Student: The surface this antibody covers combines helix and loop on one side of a small protein. Much of it is greasy, with lysines around the edge and an acidic residue among the leucines. The target is a thioredoxin-like fold domain-containing protein from Cyanophyceae. These are the sequences, numbered straight along each chain.
Target: MDTLNIEIIGLNTESRRLLENNVCTAVAKLGVPAKVNCNSDLGEINRRRLRCTPALIVNGQIICQGKILASKQIQSLLLESIG
Starting antibody, heavy chain then light chain: VH: EVQLVQSGPELKKPGASVKVSCKASGYTFTNSVINWVRQAPGQGLEWMGWILIVTGKLTYADDFKGRFVFSLDTSVSTAYLQISSLKAEDTAVYYCERRPRSSNWGQGTLVTVSS VL: DIQVTQSPSSLSASVGDRVTITCITSTDVITILNWYQQKPGKVPKLLISGASNLQPGVPSRFSGSGSGTDFTLTISSLQPEDVATYYCLQSWSLQSTFGQGTKVEIK

The predicted pose of the binder on its target:
Amino acid sequence: MDTLNIEIIGLNTESRRLLENNVCTAVAKLGVPAKVNCNSDLGEINRRRLRCTPALIVNGQIICQGKILASKQIQSLLLESIG
Amino acid sequence: EVQLVQSGPELKKPGASVKVSCKASGYTFTNSVINWVRQAPGQGLEWMGWILIVTGKLTYADDFKGRFVFSLDTSVSTAYLQISSLKAEDTAVYYCERRPRSSNWGQGTLVTVSS
Amino acid sequence: DIQVTQSPSSLSASVGDRVTITCITSTDVITILNWYQQKPGKVPKLLISGASNLQPGVPSRFSGSGSGTDFTLTISSLQPEDVATYYCLQSWSLQSTFGQGTKVEIK
Repeated sequence: MDTLNIEIIGLNTESRRLLENNVCTAVAKLGVPAKVNCNSDLGEINRRRLRCTPALIVNGQIICQGKILASKQIQSLLLESIG
Repeated sequence: EVQLVQSGPELKKPGASVKVSCKASGYTFTNSVINWVRQAPGQGLEWMGWILIVTGKLTYADDFKGRFVFSLDTSVSTAYLQISSLKAEDTAVYYCERRPRSSNWGQGTLVTVSS
Repeated sequence: DIQVTQSPSSLSASVGDRVTITCITSTDVITILNWYQQKPGKVPKLLISGASNLQPGVPSRFSGSGSGTDFTLTISSLQPEDVATYYCLQSWSLQSTFGQGTKVEIK
């Protein structure tokens, strides 16, 4: 199974840390191989034209911006990115 | 070429059981999710649930909790749907669908339940 | 439970007409909504994933739009081979729900 590339982009706020925790929980509950990287670089926010942060990016696609998704919702998003 | 080949049509009496197979080829079976979808004659598509092949983790739609069981035999790249205690309203075509990288459908398996 | 209301349930249009089919979900599904086509006597086929991502081999007259709760499939110029039933599918929160389908016919 190909490793999911998961990026969480946003300033190091409580909101971003909560999303990060929920992402890690979702990966663990699904049991899928994944790399999770957090990035606070303002250049990344501008280069990717993000409208809101924190942003969740899976395999290069912006999945969600400005929302703190629950673990179960993130699992659904990850299932759409497998393969 | 990606293919999902399902077992042939079944004619059953109420109360019997049936096991539909869905054999995958042309891709890495463990890199996928298998959805099961039902279509009663003349009706729309009904999502029954999914199974994540690499772990066996699964979910059933609420209406399919109970008599419907998904299973796998990864040694032969095959997913199964078993339906127990068959009822006349279980008469339908049952599809397997491979997701999410691409969407590939089996040809469907007609299960007919009549007395 | 997330409900999906698809409209219309059926429509007739002439070749060349613009056809619009809508799906409304009972909760915000962001863009986790797919569109499927099922021609008479055939297995379903994925047309659009993630609300707007056209699948390889699907004609460019098909497009999808929307996010949140309101989603639209558009056929910009209906062709005879587009006679089919179209379904949306939401897959939010580990559960999926098909819309009831829209049967498209040629006048």
Which residues meet at the start?

Tutor: Every structure and every verdict on binding here is computed; nothing has been measured. In the starting model, heavy-chain W50 and L52 pack on target L79, V54 on M1, and K57 on K29 and L30. Heavy-chain R99 forms a salt bridge with E80, beside P100, which rests on E80 and I82. On the light chain, D28 pairs with K67, I32 meets L77, W92 covers L69, Q73 and L77, and L94 lies on K72 and Q75. The starting antibody is the first current lead.

Student: Round 1 makes two changes: heavy-chain L to I at position 52, in the second loop, and light-chain S to N at position 93, in the third. L52 packs on target L79, and S93 hydrogen-bonds to S76 through its own backbone. Is the antibody predicted to bind better with both?

Tutor: No, worse, by prediction, so the current lead stays. The model settles on no clear position for either new side chain. Asparagine is larger than serine and may crowd that spot, but the two effects can't be separated.

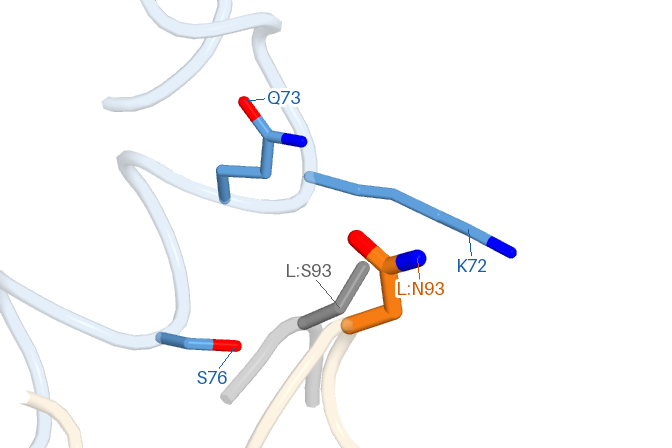
Light-chain S to N at position 93, with the old side chain in gray, the new one in orange and target residues K72, Q73 and S76 in blue. The close-ups each come from a single predicted structure, whose polar contacts are dashed; only those that persist from model to model count as bonds in the text.

Student: Round 2 changes light-chain S93 alone, S to R at position 93. The same backbone bond to target S76 is at stake. Does this reduce the predicted affinity?

Tutor: Yes, the computed affinity seems to decrease, and the current lead is kept. The arginine has no well-defined place in the model. It is long and charged where serine was small, so bulk is again a plausible cause, this time with no second change to confuse matters.

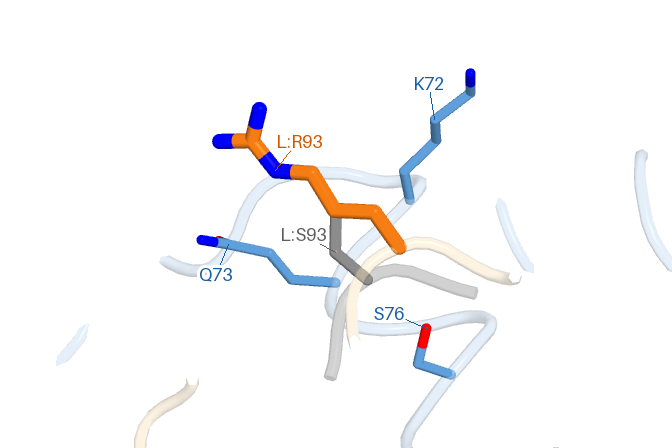
Light-chain S to R at position 93, near target residues K72, Q73 and S76.

Student: Round 3 stays in that loop, with light-chain S to E at position 91 and W to E at position 92. S91 only grazes target S76 and E80, while W92 packs on L69, Q73 and L77. How should this variant bind compared with the current lead?

Tutor: Far more weakly, according to the predictions, so the lead is unchanged. Neither glutamate finds a dependable position. The pair swaps a broad aromatic ring for acid and brings negative charge near E80, which probably repels it. The shares of the two changes remain unknown.

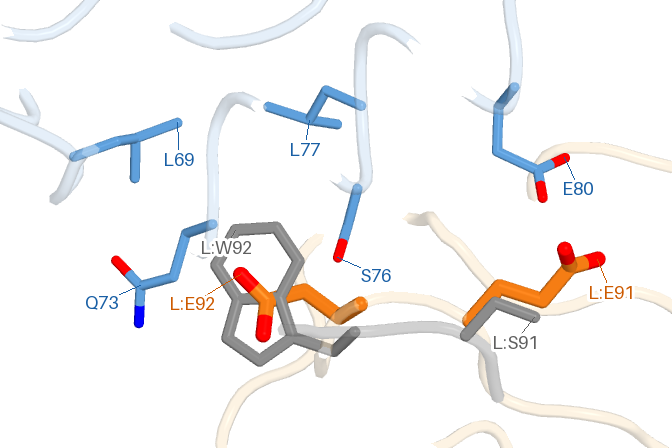
Light-chain W to E at position 92 and S to E at position 91, laid onto the earlier design's pose, with target residues L69, Q73, S76, L77 and E80.

Student: Round 4 pairs heavy-chain T to I at position 30, in the first loop, with light-chain S to T at position 91. T30 makes slight contact with target M1, and S91 still only grazes S76 and E80. Do these raise predicted binding?

Tutor: They don't; they are predicted to lower it, and the current lead stands. I30 touches M1 as lightly as before, and T91 even gains a backbone hydrogen bond to S76. The contacts therefore don't explain the loss.

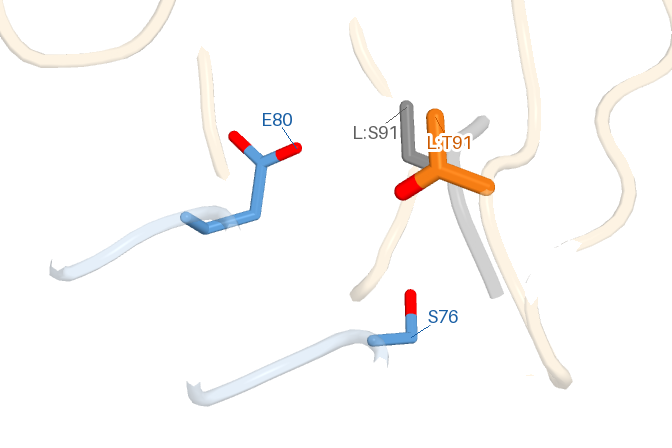
Light-chain S to T at position 91, near target residues S76 and E80.

Student: Round 5 has two heavy-chain changes in the first loop: N to I at position 31 and V to S at position 33. The N31 side chain hydrogen-bonds to the backbone of target M1 and D2 and also packs on M1. V33 lightly touches L79 and I82. What would you expect?

Tutor: Probably a large weakening, on the predictions, so the lead is retained. Neither new side chain settles in the model. Isoleucine can't make asparagine's hydrogen bonds, which may be part of the cost, but this round can't divide the blame.

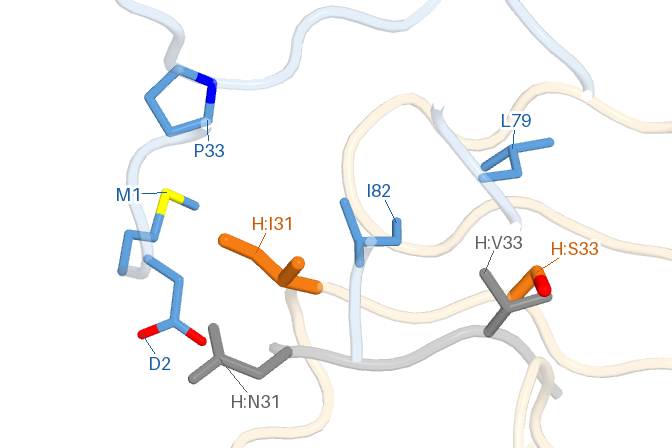
Heavy-chain N to I at position 31 and V to S at position 33, with target residues M1, D2, P33, L79 and I82.

Student: Round 6 makes one change, heavy-chain V to Y at position 33. That valine has only its light contact with target L79 and I82. Would tyrosine strengthen the predicted grip?

Tutor: Yes, it is predicted to strengthen binding by a large margin, and this variant becomes the current lead. Y33 packs on L79 and hydrogen-bonds to E80. Nearby, N31 loses its bond to the M1 backbone but now packs on G83. The likely reason is that tyrosine offers a broad ring to the leucine and a polar group to the acid.

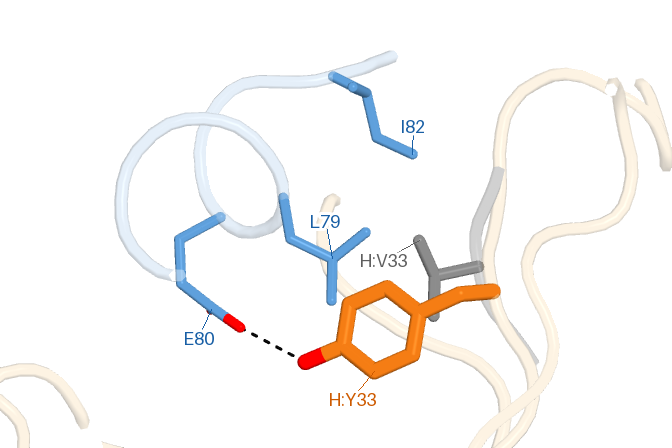
Heavy-chain V to Y at position 33, near target residues L79, E80 and I82.

Student: Round 7 tries heavy-chain N to I at position 31 by itself. In the new lead, N31 packs on target G83. Does the antibody bind better, as modelled, with isoleucine?

Tutor: No, much worse, by prediction, and the lead with Y33 stays. I31 packs on I82, and heavy-chain R101 gains a salt bridge with D2. However, L52 loses its packing on L79 and V54 loses M1. Those lost nonpolar contacts probably outweigh the gains.

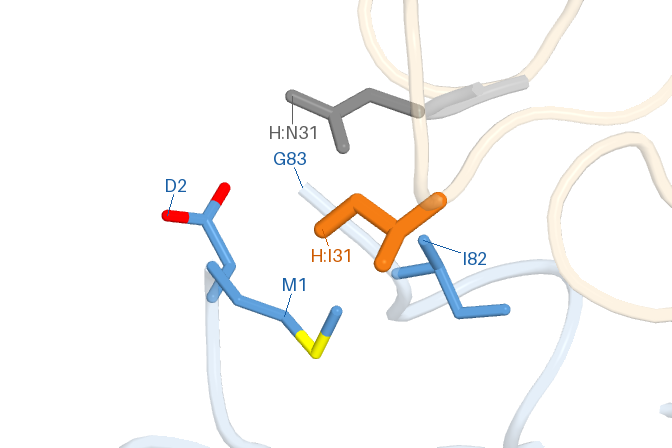
Heavy-chain N to I at position 31, near target residues M1, D2, I82 and G83.

Student: Round 8 swaps one aromatic for another, heavy-chain Y to W at position 33. Y33 packs on target L79 and bonds to E80. Does tryptophan reduce the predicted affinity?

Tutor: Yes, affinity is predicted to decrease, so Y33 is kept. W33 still packs on L79, adds I82, and its side chain hydrogen-bonds to the L79 backbone. The bond to E80 is gone, as is N31's packing on G83. Tryptophan's extra bulk may disturb its neighbours, though the contacts don't settle the matter.

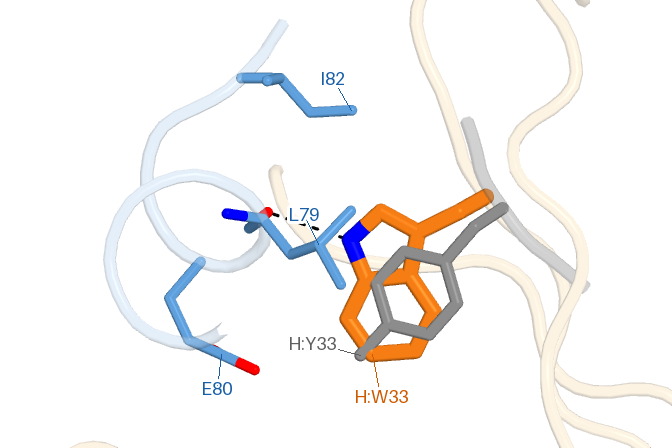
Heavy-chain Y to W at position 33, near target residues L79, E80 and I82.

Student: Round 9 moves to the third heavy-chain loop, with P to N at position 100 and R to Q at position 101. P100 packs on target E80 and I82, while R101 only brushes G83. How does this variant compare with the current lead?

Tutor: It is predicted to bind more weakly, and the lead doesn't change. N100 has only light contact with L79, E80 and I82. The Q101 side chain does bond to the G83 backbone, and N31 bonds to that of D2 while giving up G83. Losing proline's nonpolar packing may cost more than the new polar bonds return.

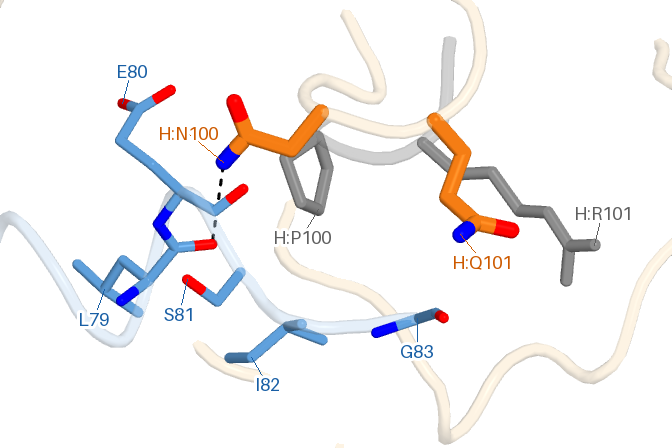
Heavy-chain P to N at position 100 and R to Q at position 101, with target residues L79, E80, S81, I82 and G83.

Student: Round 10 combines heavy-chain V to T at position 54, in the second loop, with light-chain S to V at position 93. V54 packs on target M1, and S93 has its backbone bond to S76. Is predicted binding raised?

Tutor: It isn't; the predictions have it lowered, and the lead holds. T54 keeps no lasting contact with the target. V93 packs on K72 and retains the backbone bond, but N31 loses G83 and L52 loses L79. Threonine is more polar than valine and may suit M1 less well, though V93 could share the blame.

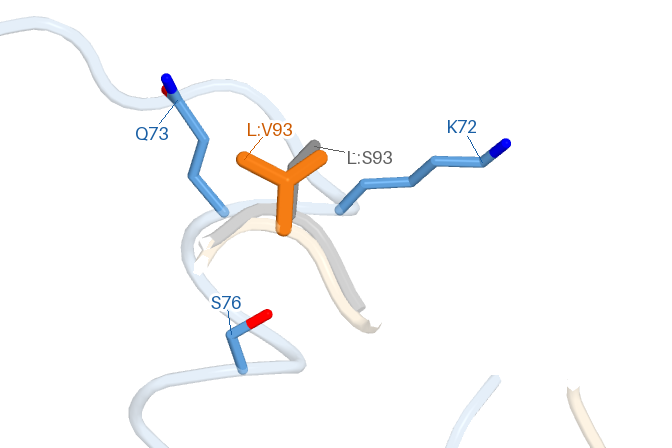
Light-chain S to V at position 93, near target residues K72, Q73 and S76.

Student: Round 11 takes heavy-chain V to Y at position 54 together with light-chain I to L at position 30, in the first loop. V54 packs on target M1, and I30 lightly touches K67 and L69. What should happen to the strength of binding?

Tutor: Probably an increase, on the predictions, and this variant becomes the current lead. Y54 packs on both M1 and P33, and L30 now packs on K67. A larger aromatic side chain can cover more nonpolar surface, which may help, but the two changes share the credit.

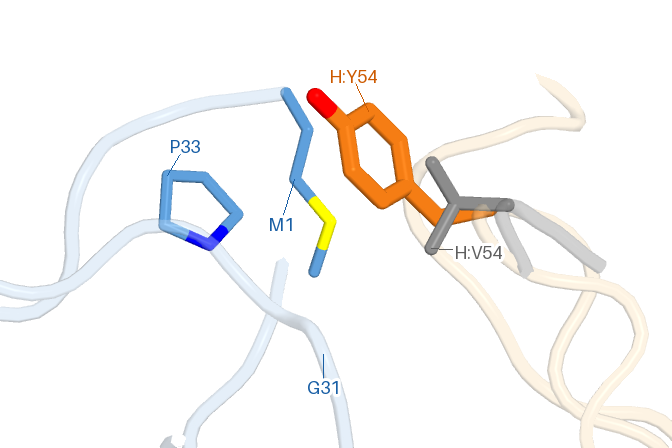
Heavy-chain V to Y at position 54, near target residues M1, G31 and P33.

Student: Round 12 makes heavy-chain Y to F at position 54 and light-chain D to W at position 28. Y54 packs on target M1 and P33; D28 makes only light contact with K67 in this lead. Would the pair strengthen the modelled grip?

Tutor: No, binding is predicted to stay roughly where it was, and the lead is not replaced. F54 keeps both contacts, so the ring seems to matter more there than the hydroxyl. W28 packs on K67 and L69, while L30 loses K67, so gains and losses may cancel.

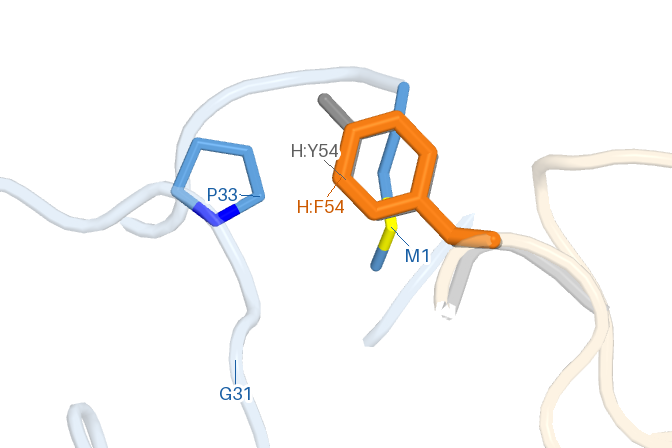
Heavy-chain Y to F at position 54, near target residues M1, G31 and P33.

Student: Round 13 has heavy-chain R to K at position 101 and light-chain W to M at position 92. R101 has no lasting contact with the target here, and W92 packs on L69 and Q73. Is binding predicted to be better?

Tutor: Yes, better, by prediction, and this variant takes over as the current lead. K101 lightly touches I82 and G83. M92 keeps Q73 but not L69, which L30 now covers. These contacts are modest and don't clearly explain the gain, nor do they show which change brought it.

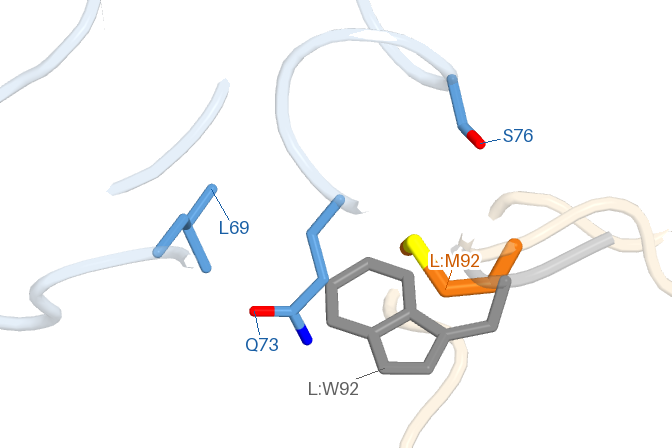
Light-chain W to M at position 92, near target residues L69, Q73 and S76.

Student: Round 14 makes two changes in the second heavy-chain loop, L to R at position 52 and Y to F at position 54. L52 packs on target L30 and L79, and Y54 on M1 and P33. Do they reduce the predicted affinity?

Tutor: Yes, affinity is predicted to fall by a large amount, so the lead remains. The R52 side chain bonds to the L30 backbone, and that of K57 to the K29 backbone. Against that, F54 loses steady contact, T55 loses G31 and K57 no longer packs on L30. F54 came with no loss in round 12, so the charged arginine on a greasy patch is the likelier culprit, though not a proven one.

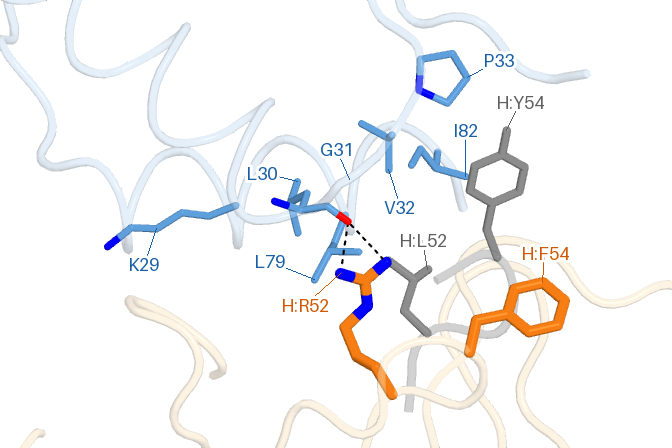
Heavy-chain L to R at position 52 and Y to F at position 54, with target residues K29, L30, G31, V32, P33, L79 and I82.

Student: Round 15 pairs heavy-chain Y to F at position 33 with light-chain L to I at position 30. Y33 packs on target L79 and bonds to E80; L30 packs on L69 and L77. How does the variant compare?

Tutor: It is predicted to bind just as the current lead does, so the lead stays. F33 keeps L79 without the bond to E80, I30 keeps only L69, and N31 gains packing on M1. The aromatic ring may therefore do most of the work at position 33, although the paired change could hide a small loss.

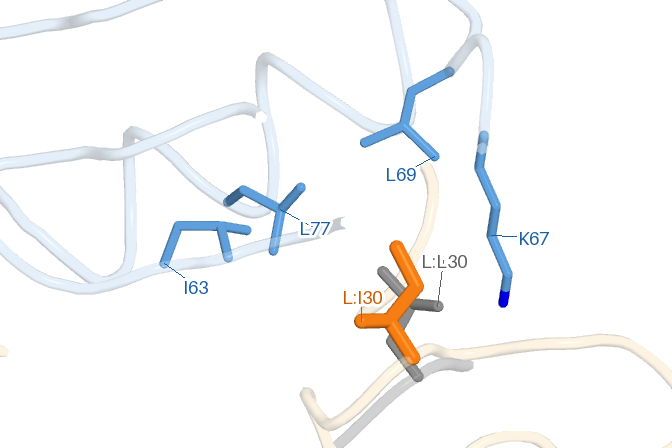
Light-chain L to I at position 30, near target residues I63, K67, L69 and L77.

Student: Round 16 takes heavy-chain Y to L at position 33 and P to G at position 100. Y33 has its L79 packing and E80 bond, and P100 packs on target E80 and I82. Does this raise predicted binding?

Tutor: It doesn't; binding is predicted to drop, and the lead is unchanged. L33 still packs on L79, but G100 only skims E80, I82 and G83, and L52 loses L30. N31 gains packing on M1 and D2 and a hydrogen bond to D2, evidently not enough. Glycine has no side chain to replace proline's packing, a likely part of the loss, and the missing aromatic ring may be another.

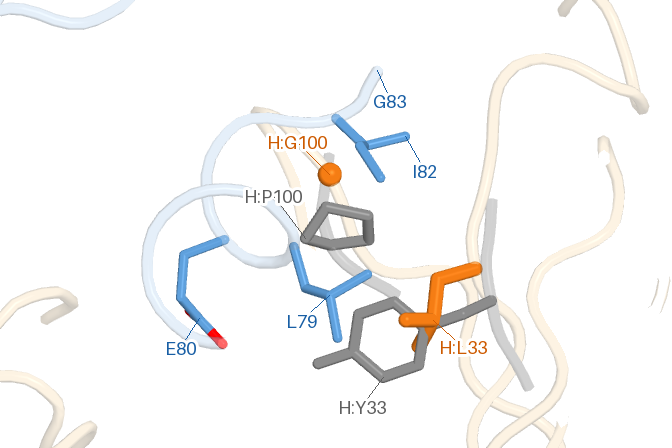
Heavy-chain P to G at position 100 and Y to L at position 33, with target residues L79, E80, I82 and G83.

Student: Round 17 changes heavy-chain N to S at position 31 and light-chain L to M at position 94. N31 lightly touches target M1, D2, I82 and G83. L94 packs on Q75 and has a backbone bond to S76. What would you expect?

Tutor: Probably nothing, on the predictions, so the lead is kept. The S31 side chain bonds to the G83 backbone and packs on that glycine. M94 packs on Q75 and S76 and keeps the backbone bond. Each swap preserves the general character of the side chain, which may be why little shifts.

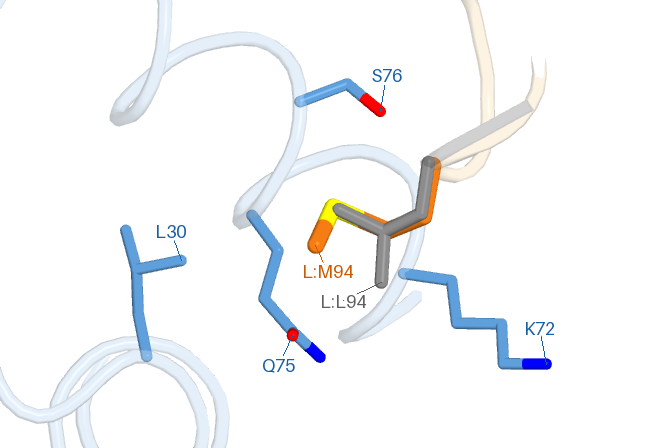
Light-chain L to M at position 94, near target residues L30, K72, Q75 and S76.

Student: Which design stands at the end?

Tutor: The lead from round 13, predicted to bind far better than the starting antibody. It carries heavy-chain Y33, Y54 and K101 and light-chain L30 and M92.
Final design, heavy chain then light chain: VH: EVQLVQSGPELKKPGASVKVSCKASGYTFTNSYINWVRQAPGQGLEWMGWILIYTGKLTYADDFKGRFVFSLDTSVSTAYLQISSLKAEDTAVYYCERRPKSSNWGQGTLVTVSS VL: DIQVTQSPSSLSASVGDRVTITCITSTDVLTILNWYQQKPGKVPKLLISGASNLQPGVPSRFSGSGSGTDFTLTISSLQPEDVATYYCLQSMSLQSTFGQGTKVEIK

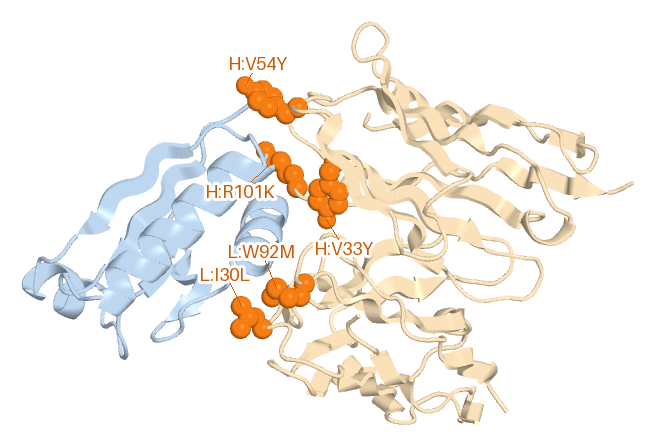
The whole final complex, with the target in pale blue, the binder in pale orange, and the side chains that differ from the start as orange spheres.

Student: So what does this target want from a binder?

Tutor: The predictions favor an aromatic side chain at heavy-chain position 33, set against target L79. Tyrosine is the clearest gain, phenylalanine looks tolerable, and tryptophan is worse. Position 54 also favors an aromatic, over M1 and P33. Position 52 seems to want leucine, with arginine the change to avoid, though its tests were all paired. Position 31 favors a small polar residue; isoleucine alone is predicted to be very costly. Proline looks best at position 100, again from paired tests.

On the light chain, keep serine at position 93, since every larger replacement came with a predicted loss, and arginine did so alone. Position 92 accepts methionine, while acid at positions 91 and 92 together looks very harmful. Nonpolar side chains suit position 30, over L69 and L77, and position 94, beside Q75. Heavy-chain W50, K57 and R99, the last paired with E80, also line the modelled interface, but they were never varied, so their importance is still an inference.